Designing an antibody against a Mangrovibacter PAAR protein

The target is a PAAR repeat-containing protein from Mangrovibacter, or possibly one domain of it.

Target sequence: MIRQRVIRLGDKLSRGGSVTQASGALFGGIPVVLAGDQALCAIHGPTVVTEGYPGWIMNGRLVAVEQCHTQCGCSLISSLADAGVC

Starting antibody Fv: VH: QVQLVQSGAEVKKPGASVKVSCKASGYTFTGYIISWVRQAPGQGIEWMGWIIPRYDMTNYAQKVQGRVTMTTDRSTSTAYMDLRSLRSDDTAVYYCARGPFDEESFFFDGGSGDVWGQGTTVTVSS VL: DVVMTQSPLSLPVTLGQPASISCRSSQSLLYKDGGTYLNWFQQRPGQSPRRLIYKVSNRASGVPDRFSGSGSGTDFTLKISRVEAEDVGFYYCMQNLHDPFTFGGGTKVEIK

Predicted starting complex, target first:
């Protein structure tokens, strides 16, 4: 089965930058990103999340997951996989 | 060994509430989501929502939004579904079912899973 | 909501013969990850539903190989290669791509 991690506030864009707005409920203490939320791309400047996972509607909007895109064409990278060295 | 055991049948009047429990055993409770569905007599199956026990994060079907609350007690490995303002068309068998949940990928097998509770009959009549 | 339409609604079958159930969704169940999120469930009289097939064609653990699924996009089929007496009951397709997740109306399989 294919994994689709949720995107939360501060998660990165593929070309650098991060999601700067998250309108969803807390998930692990950090709000989840919904389609329509704002991001800042390191290459393209201000942009918005345009896609989401159709299986999860929150406040009338789709929850963003990995492989979803911003308007500028970048993809989203989830921090949910702990990057710590243990 | 992996089991979901639900609370017993309930008879309620319109306007009342019902809280159905679903006690899990034989597995790591926080490693799975719990979905709730219902089946009215002679009808098909309707998805009501799910809960992620690790975060108490829920997703409710819009049809029942505002009337349903799904919760868990991780210390007892028990999920609960509370349905308020009952109407006669809430008469159904209510099922819990687990599905895999991977925190890293938000992966789940929605609406099913490999283990189902035995069902809880809720009858709403005046 | 995604409407799931099953046919036939009632399917009398002869023991040992094949059976086929159709399911059609009102929207594509193909997601950008390459997966198609269509499932099949069996419900014997008086019992909880049991998952048979997930993601179109994958048999769930413990499901006999006489059950198979196929299809793509919006058009799906569950087949039983040789019906046994224990296969009597209701069969439901279900989509878990689009919120709310929805089931088909069911197909009653019975031995004639």
């Amino acid at each position: 089965m294919i994994r689709q991690r949720v995107i939360r506030l501060g998660d990165k864009l593929s070309r650098g930058g991060s999601v700067t707005q998250a309108s969803g409920a807390l998930f692990g203490g950090i709000p989840v990103v919904l389609a329509g939320d704002q991001a800042l791309c390191a290459i393209h400047g201000p942009t918005v999340v345009t896609e989401g996972y159709p299986g999860w509607i929150m406040n009338g909007r789709l929850v963003a997951v990995e492989q979803c895109h911003t308007q500028c064409g970048c993809s989203l990278i989830s921090s949910l996989a702990d990057a710590g060295v243990c | 060994q992996v089991q979901l055991v639900q609370s017993g049948a309930e008879v309620k009047k319109p306007g009342a509430s019902v809280k159905v429990s679903c006690k899990a055993s034989g597995y790591t409770f926080t490693g799975y989501i719990i979905s709730w569905v219902r089946q009215a007599p002679g009808q098909g199956i309707e998805w009501m929502g799910w809960i992620i026990p690790r975060y108490d994060m829920t997703n409710y079907a819009q049809k029942v939004q505002g009337r349903v609350t799904m919760t868990t007690d991780r210390s007892t490995s028990t999920a609960y579904m509370d349905l308020r303002s009952l109407r006669s068309d809430d008469t159904a068998v209510y099922y819990c079912a687990r599905g895999p949940f991977d925190e890293e990928s938000f992966f789940f097998d929605g609406g099913s899973g490999d283990v189902w509770g035995q069902g809880t009959t809720v009858t709403v009549s005046s | 909501d995604v409407v799931m339409t099953q046919s036939p609604l009632s399917l009398p079958v002869t023991l040992g013969q094949p059976a086929s159930i159709s399911c059609r969704s009102s929207q594509s169940l193909l997601y950008k990850d390459g997966g198609t999120y269509l499932n099949w469930f069996q419900q014997r009289p008086g019992q909880s539903p049991r998952r048979l097939i997930y993601k179109v064609s994958n048999r769930a653990s413990g499901v006999p190989d006489r059950f198979s699924g196929s299809g793509s996009g919006t058009d799906f089929t569950l087949k039983i290669s040789r019906v046994e007496a224990e296969d009597v009951g209701f069969y439901y397709c279900m989509q878990n791509l689009h919120d709310p997740f929805t089931f088909g109306g069911g197909t009653k399989v019975e031995i004639k």

The site spans the target's N-terminal residues Ile2 to Val6, the area around Phe27, the loop from Glu51 to Ile57, and Gln67. Antibody residues carry H: or L: for the heavy or light chain, and target residues have no prefix. Numbering is sequential along each chain, not by an antibody scheme. Every structure and binding outcome here is computed, not measured. Each candidate is made from the running best and compared with it.

1. The first candidate combines H:Phe101→Asn, L:Asp33→Glu and L:Leu97→Gly. H:Phe101 has no lasting contact, L:Asp33 touches Ile2, and L:Leu97 rests on Pro54 while hydrogen bonding to Gly55, backbone to backbone. This is a much poorer predicted binder, with no reliable placement on the target. Glycine may loosen that backbone pairing, but any of the replacements could be responsible.

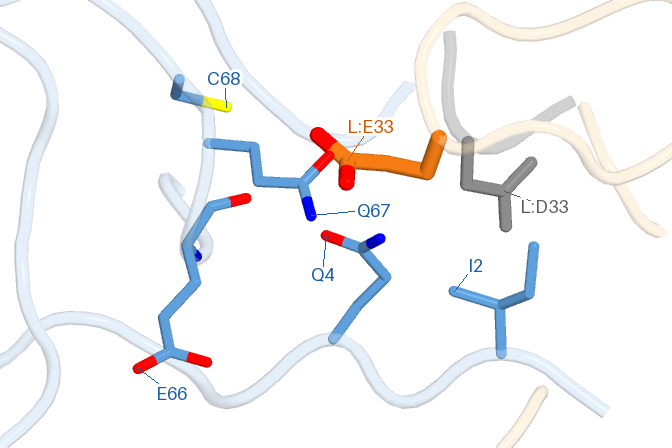
L:Asp33→Glu, overlaid on the earlier pose near Ile2, Gln4 and Gln67, with the old side chain gray, the new one orange and target residues blue. In every panel, a dashed line is a polar contact in that particular model; the discussion ignores those that don't recur across predictions.

2. Next come H:Pro53→Ile, away from the target, and two CDR-L3 replacements, L:His98→Tyr and L:Asp99→Ile. The histidine touches Pro54, while the aspartate lies against Gly55 and hydrogen bonds to the backbones of Pro54 and Ile57. The set is predicted to be tolerated, with no real gain, and is not kept. L:Tyr98 still meets Pro54. L:Ile99 loses the bond to Ile57, but H:Asn59 gains one, perhaps compensating.

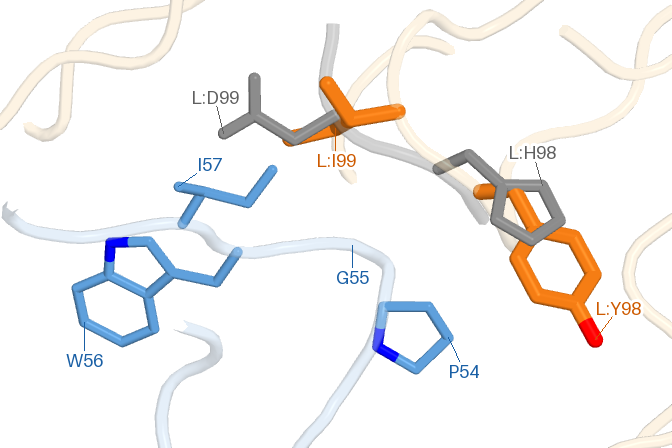
L:Asp99→Ile and L:His98→Tyr beside Pro54, Gly55 and Ile57.

3. H:Phe101→Trp and H:Phe108→Leu alter CDR-H3, where the first residue is out of contact and the second grazes Met1 and Tyr53. The result is a better predicted binder and becomes the running best. H:Leu108 settles against Gln4, while H:Trp101 stays clear of the target. A smaller, flexible side chain may fit better at H:108, though neither replacement is tested alone.

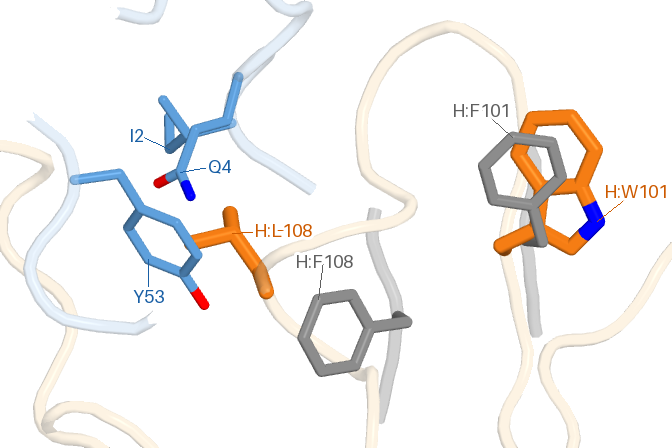
H:Phe108→Leu and H:Phe101→Trp near Ile2, Gln4 and Tyr53, with the old binder overlaid on the new pose.

4. L:Tyr31→Trp changes a CDR-L1 ring lying against Gln4, Tyr53 and Pro54. With it, L:His98→Tyr and L:Asp99→Ile return along Pro54 to Ile57. The combination is predicted to be advantageous and is carried forward. L:Trp31 keeps the tyrosine's contacts and adds a hydrogen bond to Gln4, and H:Trp101 now reaches Phe27. The broad indole is a plausible contributor, since the other two brought no net gain in candidate 2, albeit in a different setting.

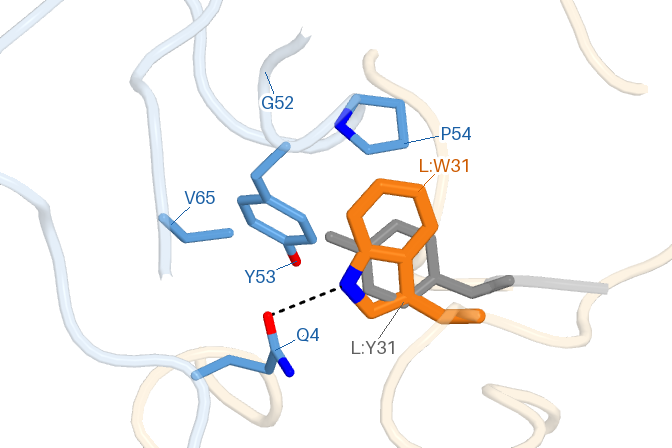
L:Tyr31→Trp among Gln4, Tyr53, Pro54 and Val65.

5. This candidate carries H:Tyr55→Phe, L:Lys32→Arg and L:Tyr98→Ile. The tyrosines touch Phe27 and Pro54 respectively, and the lysine forms a salt bridge with Glu51 and a hydrogen bond to the Gln67 backbone. The replacements are predicted to be severely damaging. L:Arg32 keeps the salt bridge but trades the backbone bond for one to His69, and the other contacts persist. Lysine's geometry may matter, but so small a change hardly explains the loss.

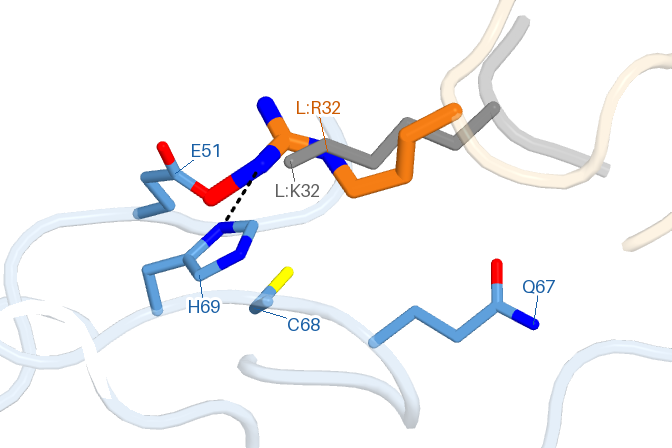
L:Lys32→Arg beside Glu51, Gln67 and His69.

6. H:Arg54→Lys lies off the interface, H:Leu108→Val shortens a residue that now only brushes Tyr53, and L:Tyr98→Ser removes a ring from Pro54. Together they give a poorer predicted binder. H:Val108 falls out of contact, while L:Ser98 still touches Pro54. The smaller side chains may bury less surface.

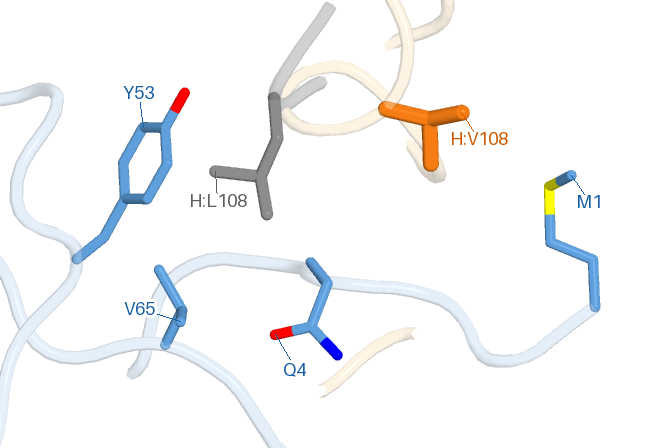
H:Leu108→Val near Met1, Gln4 and Tyr53.

7. In CDR-H2, H:Tyr55→Val replaces a partner of Phe27, and H:Thr58→Lys a residue whose backbone bonds to Trp56. H:Leu108→Arg joins them at the edge of Tyr53. Predicted binding is poorer. None of the new residues holds a contact, and H:Ile52 leaves Trp56, although H:Met57 gains Ala25. Weaker coverage of the target's aromatic rings is a likely cost.

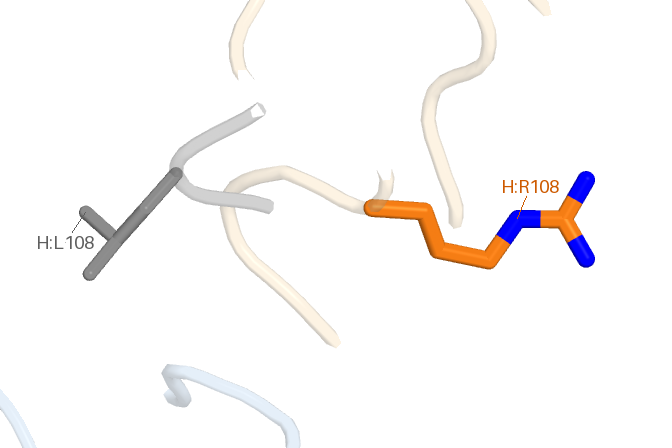
H:Leu108→Arg, with the old binder overlaid on the new pose and no target residue close enough to draw.

8. H:Tyr55→Arg, L:Lys32→Phe and L:Leu97→Tyr affect the partners of Phe27, of Glu51 and Gln67, and of Tyr53 to Gly55, respectively. The candidate is a far poorer predicted binder, and its position on the target is uncertain. Phenylalanine cannot form the salt bridge to Glu51, though the other replacements could hurt as much.

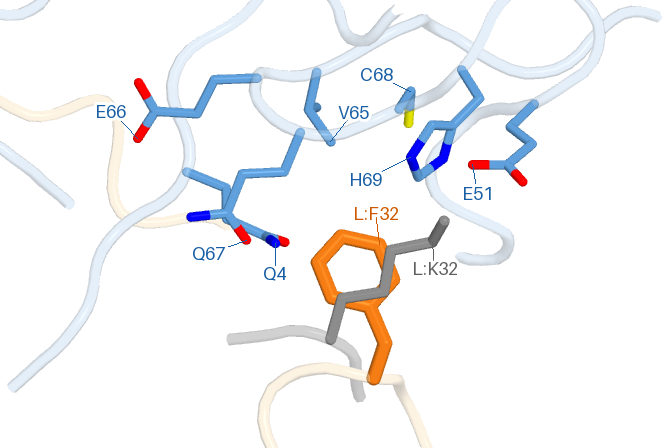
L:Lys32→Phe with Glu51, Gln67 and His69.

9. Within CDR-H3, H:Glu104→Gln changes a residue salt-bridged to Arg3, H:Phe107→Trp one that skims Gln4, Val6 and Trp56, and H:Leu108→Gln one that skims Tyr53. This set is predicted to be damaging. H:Gln104 moves to Asp82, H:Trp107 lies against Gln4 and Tyr53, and H:Gln108 only grazes Gln4. The added ring contact may not repay the lost charge pair or the lost leucine.

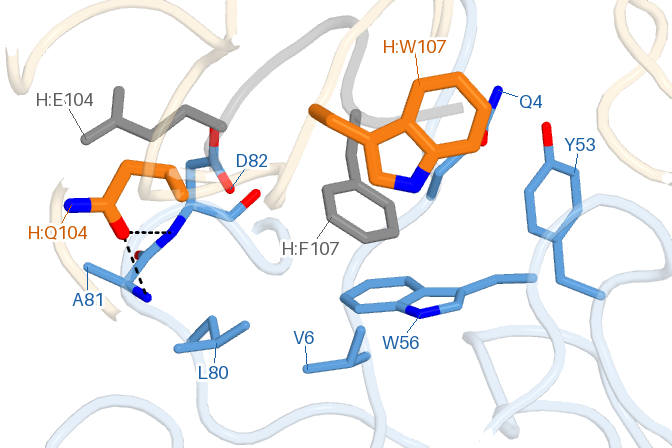
H:Glu104→Gln and H:Phe107→Trp with Gln4, Tyr53 and Asp82.

10. H:Gly31→Ser, H:Pro100→Tyr and L:Gly34→Asp all replace residues without lasting target contact. They yield a better predicted binder, the new running best. L:Asp34 takes over from L:Asp33 against Gln4, and L:Tyr37 gains Tyr53, while the new heavy-chain residues remain out of contact. Replacing glycine and proline changes backbone preferences, so the benefit may come partly through loop shape.

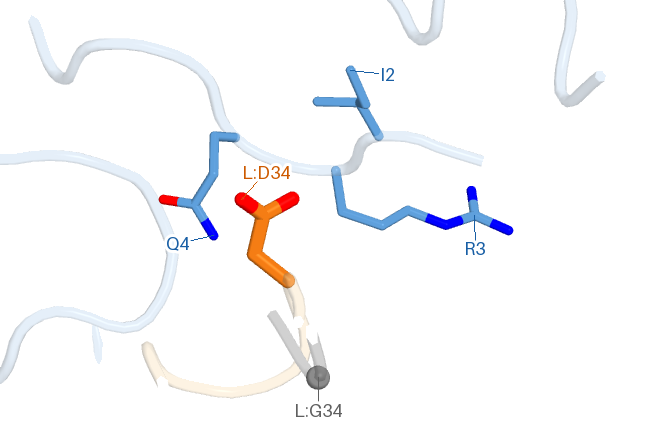
L:Gly34→Asp near Ile2, Arg3 and Gln4.

11. H:Asp56→Gly and L:Ala60→Asp, both out of contact, accompany H:Glu104→Val, whose glutamate now lightly touches Leu80 and Ala83. The changes are predicted to be damaging. H:Val104 just reaches Arg5, and H:Phe106 gains Trp56, but H:Ser105 loses its backbone pairing with Val6. The β-branched valine may disturb the neighbouring backbone.

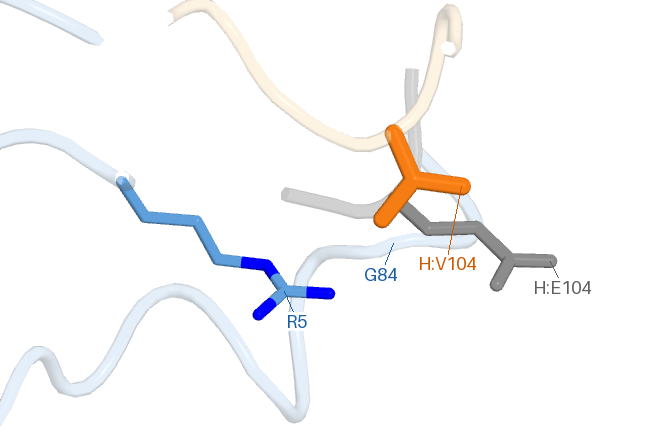
H:Glu104→Val near Arg5 and Gly84, with the old binder overlaid on the new pose.

12. H:Phe106→Gln replaces a ring nestled among Val6, Phe27, Gly28 and Leu80. It comes with L:Asp34→Ser, beside Gln4, and L:Tyr98→Pro, beside Pro54. A poorer predicted binder results. H:Gln106 retains only Val6 and Phe27, L:Pro98 makes glancing contact, and H:Phe107 and L:Tyr37 both leave Tyr53. A new hydrogen bond from L:Ser34 to Gln4 apparently cannot offset the thinner nonpolar packing.

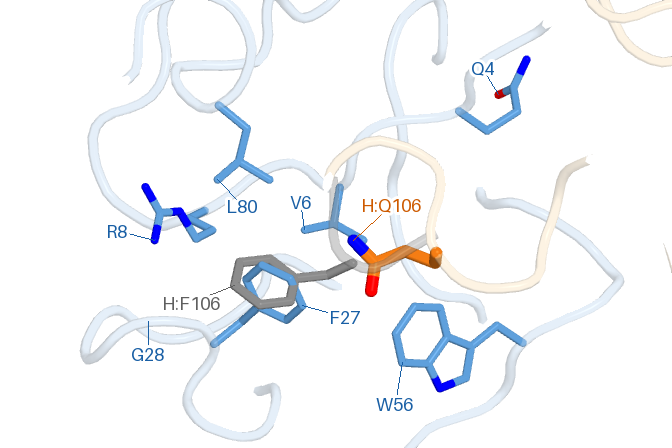
H:Phe106→Gln among Val6, Phe27, Gly28 and Leu80.

13. H:Leu108→Gly and L:Tyr37→Thr trim residues that at this stage touch Trp56 and Tyr53, respectively. The pair is predicted to be highly damaging. Both contacts vanish, H:Met57 leaves Phe27 and Trp56, and H:Trp101 leaves Phe27, although H:Phe106 reaches Trp56 and L:Asp34 bonds to Gln4. The bulk removed probably supports packing well beyond its immediate partners.

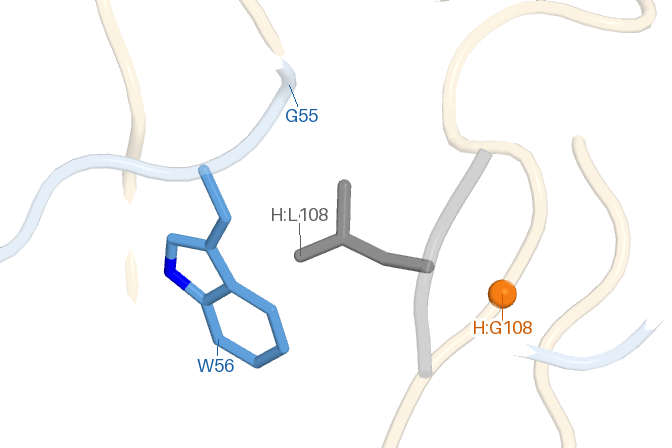
H:Leu108→Gly beside Gly55 and Trp56.

14. The noncontacting H:Asp56→Gly and L:Ala60→Asp reappear, now with H:Trp101→Phe, which restores the original residue at a position touching Phe27. This is a better predicted binder, and all three are kept. H:Phe101 still meets Phe27 and the others touch nothing, so contacts do not explain the gain. The contrast with candidate 11 suggests that valine at H:104 hurts, that phenylalanine at H:101 helps, or both.

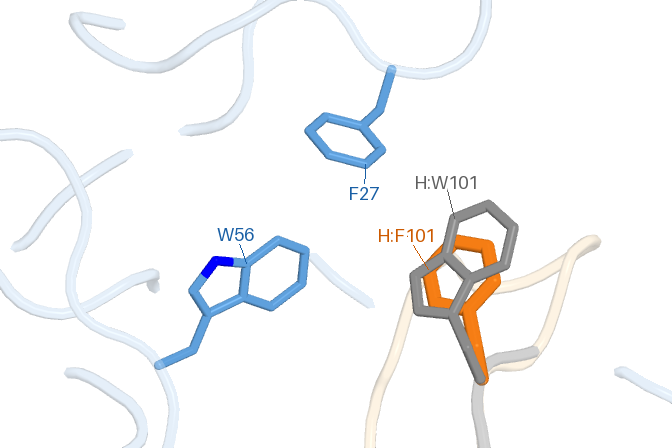
H:Trp101→Phe beside Phe27 and Trp56.

15. L:Trp31→Phe shrinks a ring that bonds to Gln4 and contacts Gly52, Tyr53, Pro54, Val65 and Cys68. L:Ile99→Leu reshapes a side chain against Gly55 and Ile57. The candidate is a poorer predicted binder. L:Phe31 loses Gln4, Gly52 and Cys68, whereas L:Leu99 keeps its contacts and adds Trp56. This points to the indole's size and NH donor, in agreement with candidate 4.

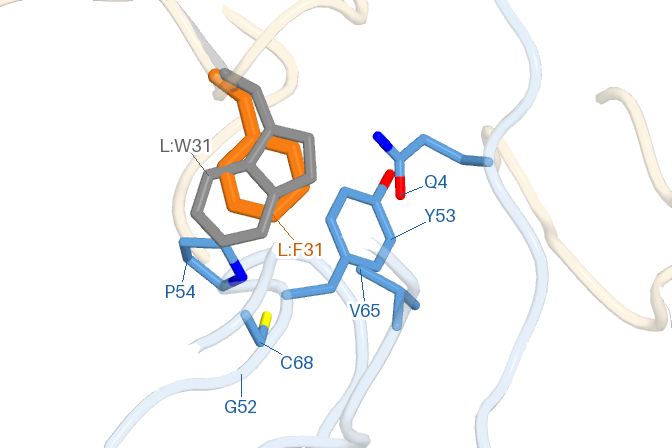
L:Trp31→Phe among Gln4, Tyr53, Pro54 and Cys68.

16. H:Phe101→Leu and H:Phe106→Leu remove rings that both touch Phe27, the latter also Val6, Gly28 and Leu80. H:Leu108→Val alters a residue that contacts Trp56 and bonds to Tyr53 through its backbone. Predicted binding is much poorer. H:Val108 preserves both interactions, but H:Leu101 loses contact, H:Leu106 exchanges Gly28 and Leu80 for Trp56, and H:Met57 leaves Phe27. Leucines seem to fill the space around Phe27 less well than flat rings.

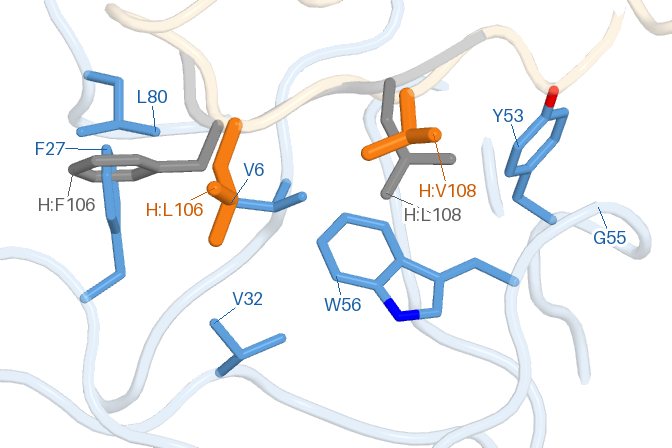
H:Phe106→Leu and H:Leu108→Val with Val6, Phe27, Trp56 and Leu80.

17. H:Glu104→Asp shortens a residue grazing Leu80. H:Phe107→Leu replaces a ring against Ile2, Gln4, Tyr53 and Val65, and H:Leu108→Phe enlarges the partner of Tyr53 and Trp56. The set is predicted to be damaging. H:Asp104 still grazes Leu80, but H:Leu107 shifts to Met1 and Arg3, and H:Phe108 touches Tyr53 without the backbone bond or Trp56. H:Ser105 loses its bonds to Gln4 and Val6, suggesting that the loop has been displaced.

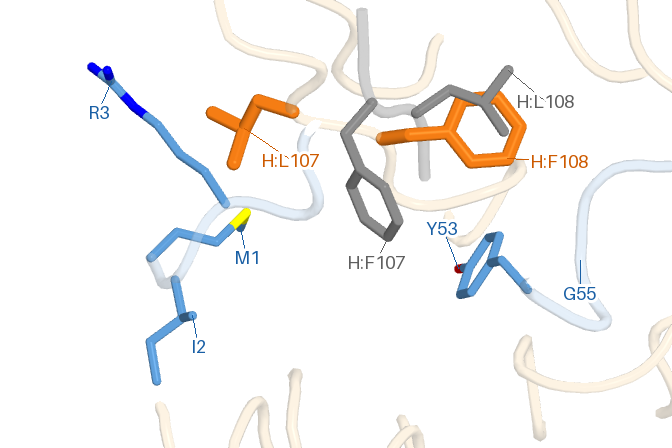
H:Glu104→Asp's companions H:Phe107→Leu and H:Leu108→Phe near Met1, Arg3 and Tyr53, with the old binder overlaid on the new pose.

The overall best is candidate 14, a much better predicted binder than the start, with a confidently modelled interface. It carries H:Gly31→Ser, H:Asp56→Gly, H:Pro100→Tyr, H:Phe108→Leu, L:Tyr31→Trp, L:Gly34→Asp, L:Ala60→Asp, L:His98→Tyr and L:Asp99→Ile.

Final antibody Fv: VH: QVQLVQSGAEVKKPGASVKVSCKASGYTFTSYIISWVRQAPGQGIEWMGWIIPRYGMTNYAQKVQGRVTMTTDRSTSTAYMDLRSLRSDDTAVYYCARGYFDEESFFLDGGSGDVWGQGTTVTVSS VL: DVVMTQSPLSLPVTLGQPASISCRSSQSLLWKDDGTYLNWFQQRPGQSPRRLIYKVSNRDSGVPDRFSGSGSGTDFTLKISRVEAEDVGFYYCMQNLYIPFTFGGGTKVEIK

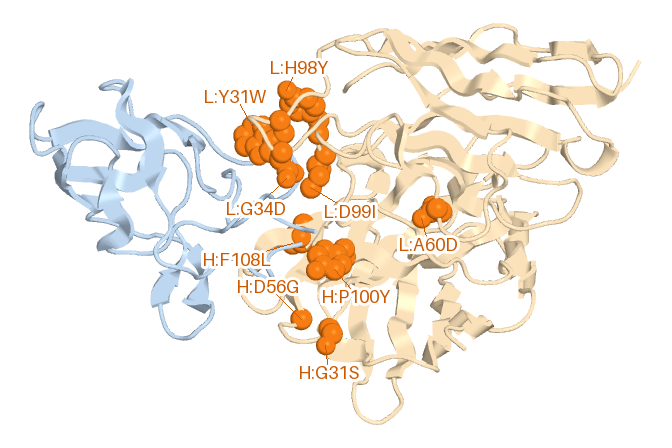
The final complex, with the target pale blue, the binder pale orange and side chains that differ from the start as orange spheres.

The predictions favor broad nonpolar coverage of this target, held in place by backbone hydrogen bonds. Because replacements came in groups, each preference is an inference. Around Phe27, they favor aromatic rings at H:Tyr55, H:Phe101 and H:Phe106. Around Tyr53, they favor H:Phe107, L:Tyr37 and L:Trp31, whose large ring also offers a hydrogen bond to Gln4. Trp56 suits the medium-sized H:Leu108, supported by H:Trp50, H:Ile52 and H:Met57. Along Pro54 to Ile57, L:Leu97, L:Tyr98 and L:Ile99 supply nonpolar surface. The polar anchors to preserve are L:Lys32 with Glu51, H:Asn59 with Ile57, and the backbone pairings of H:Ser105 with Val6, L:Leu97 with Gly55 and L:Ile99 with Pro54.

The predictions argue against shrinking these rings or making them polar, and against replacing H:Leu108, L:Leu97 or L:Lys32. They also advise caution at H:Glu104, where every replacement belongs to a poorer predicted binder despite its light final contact.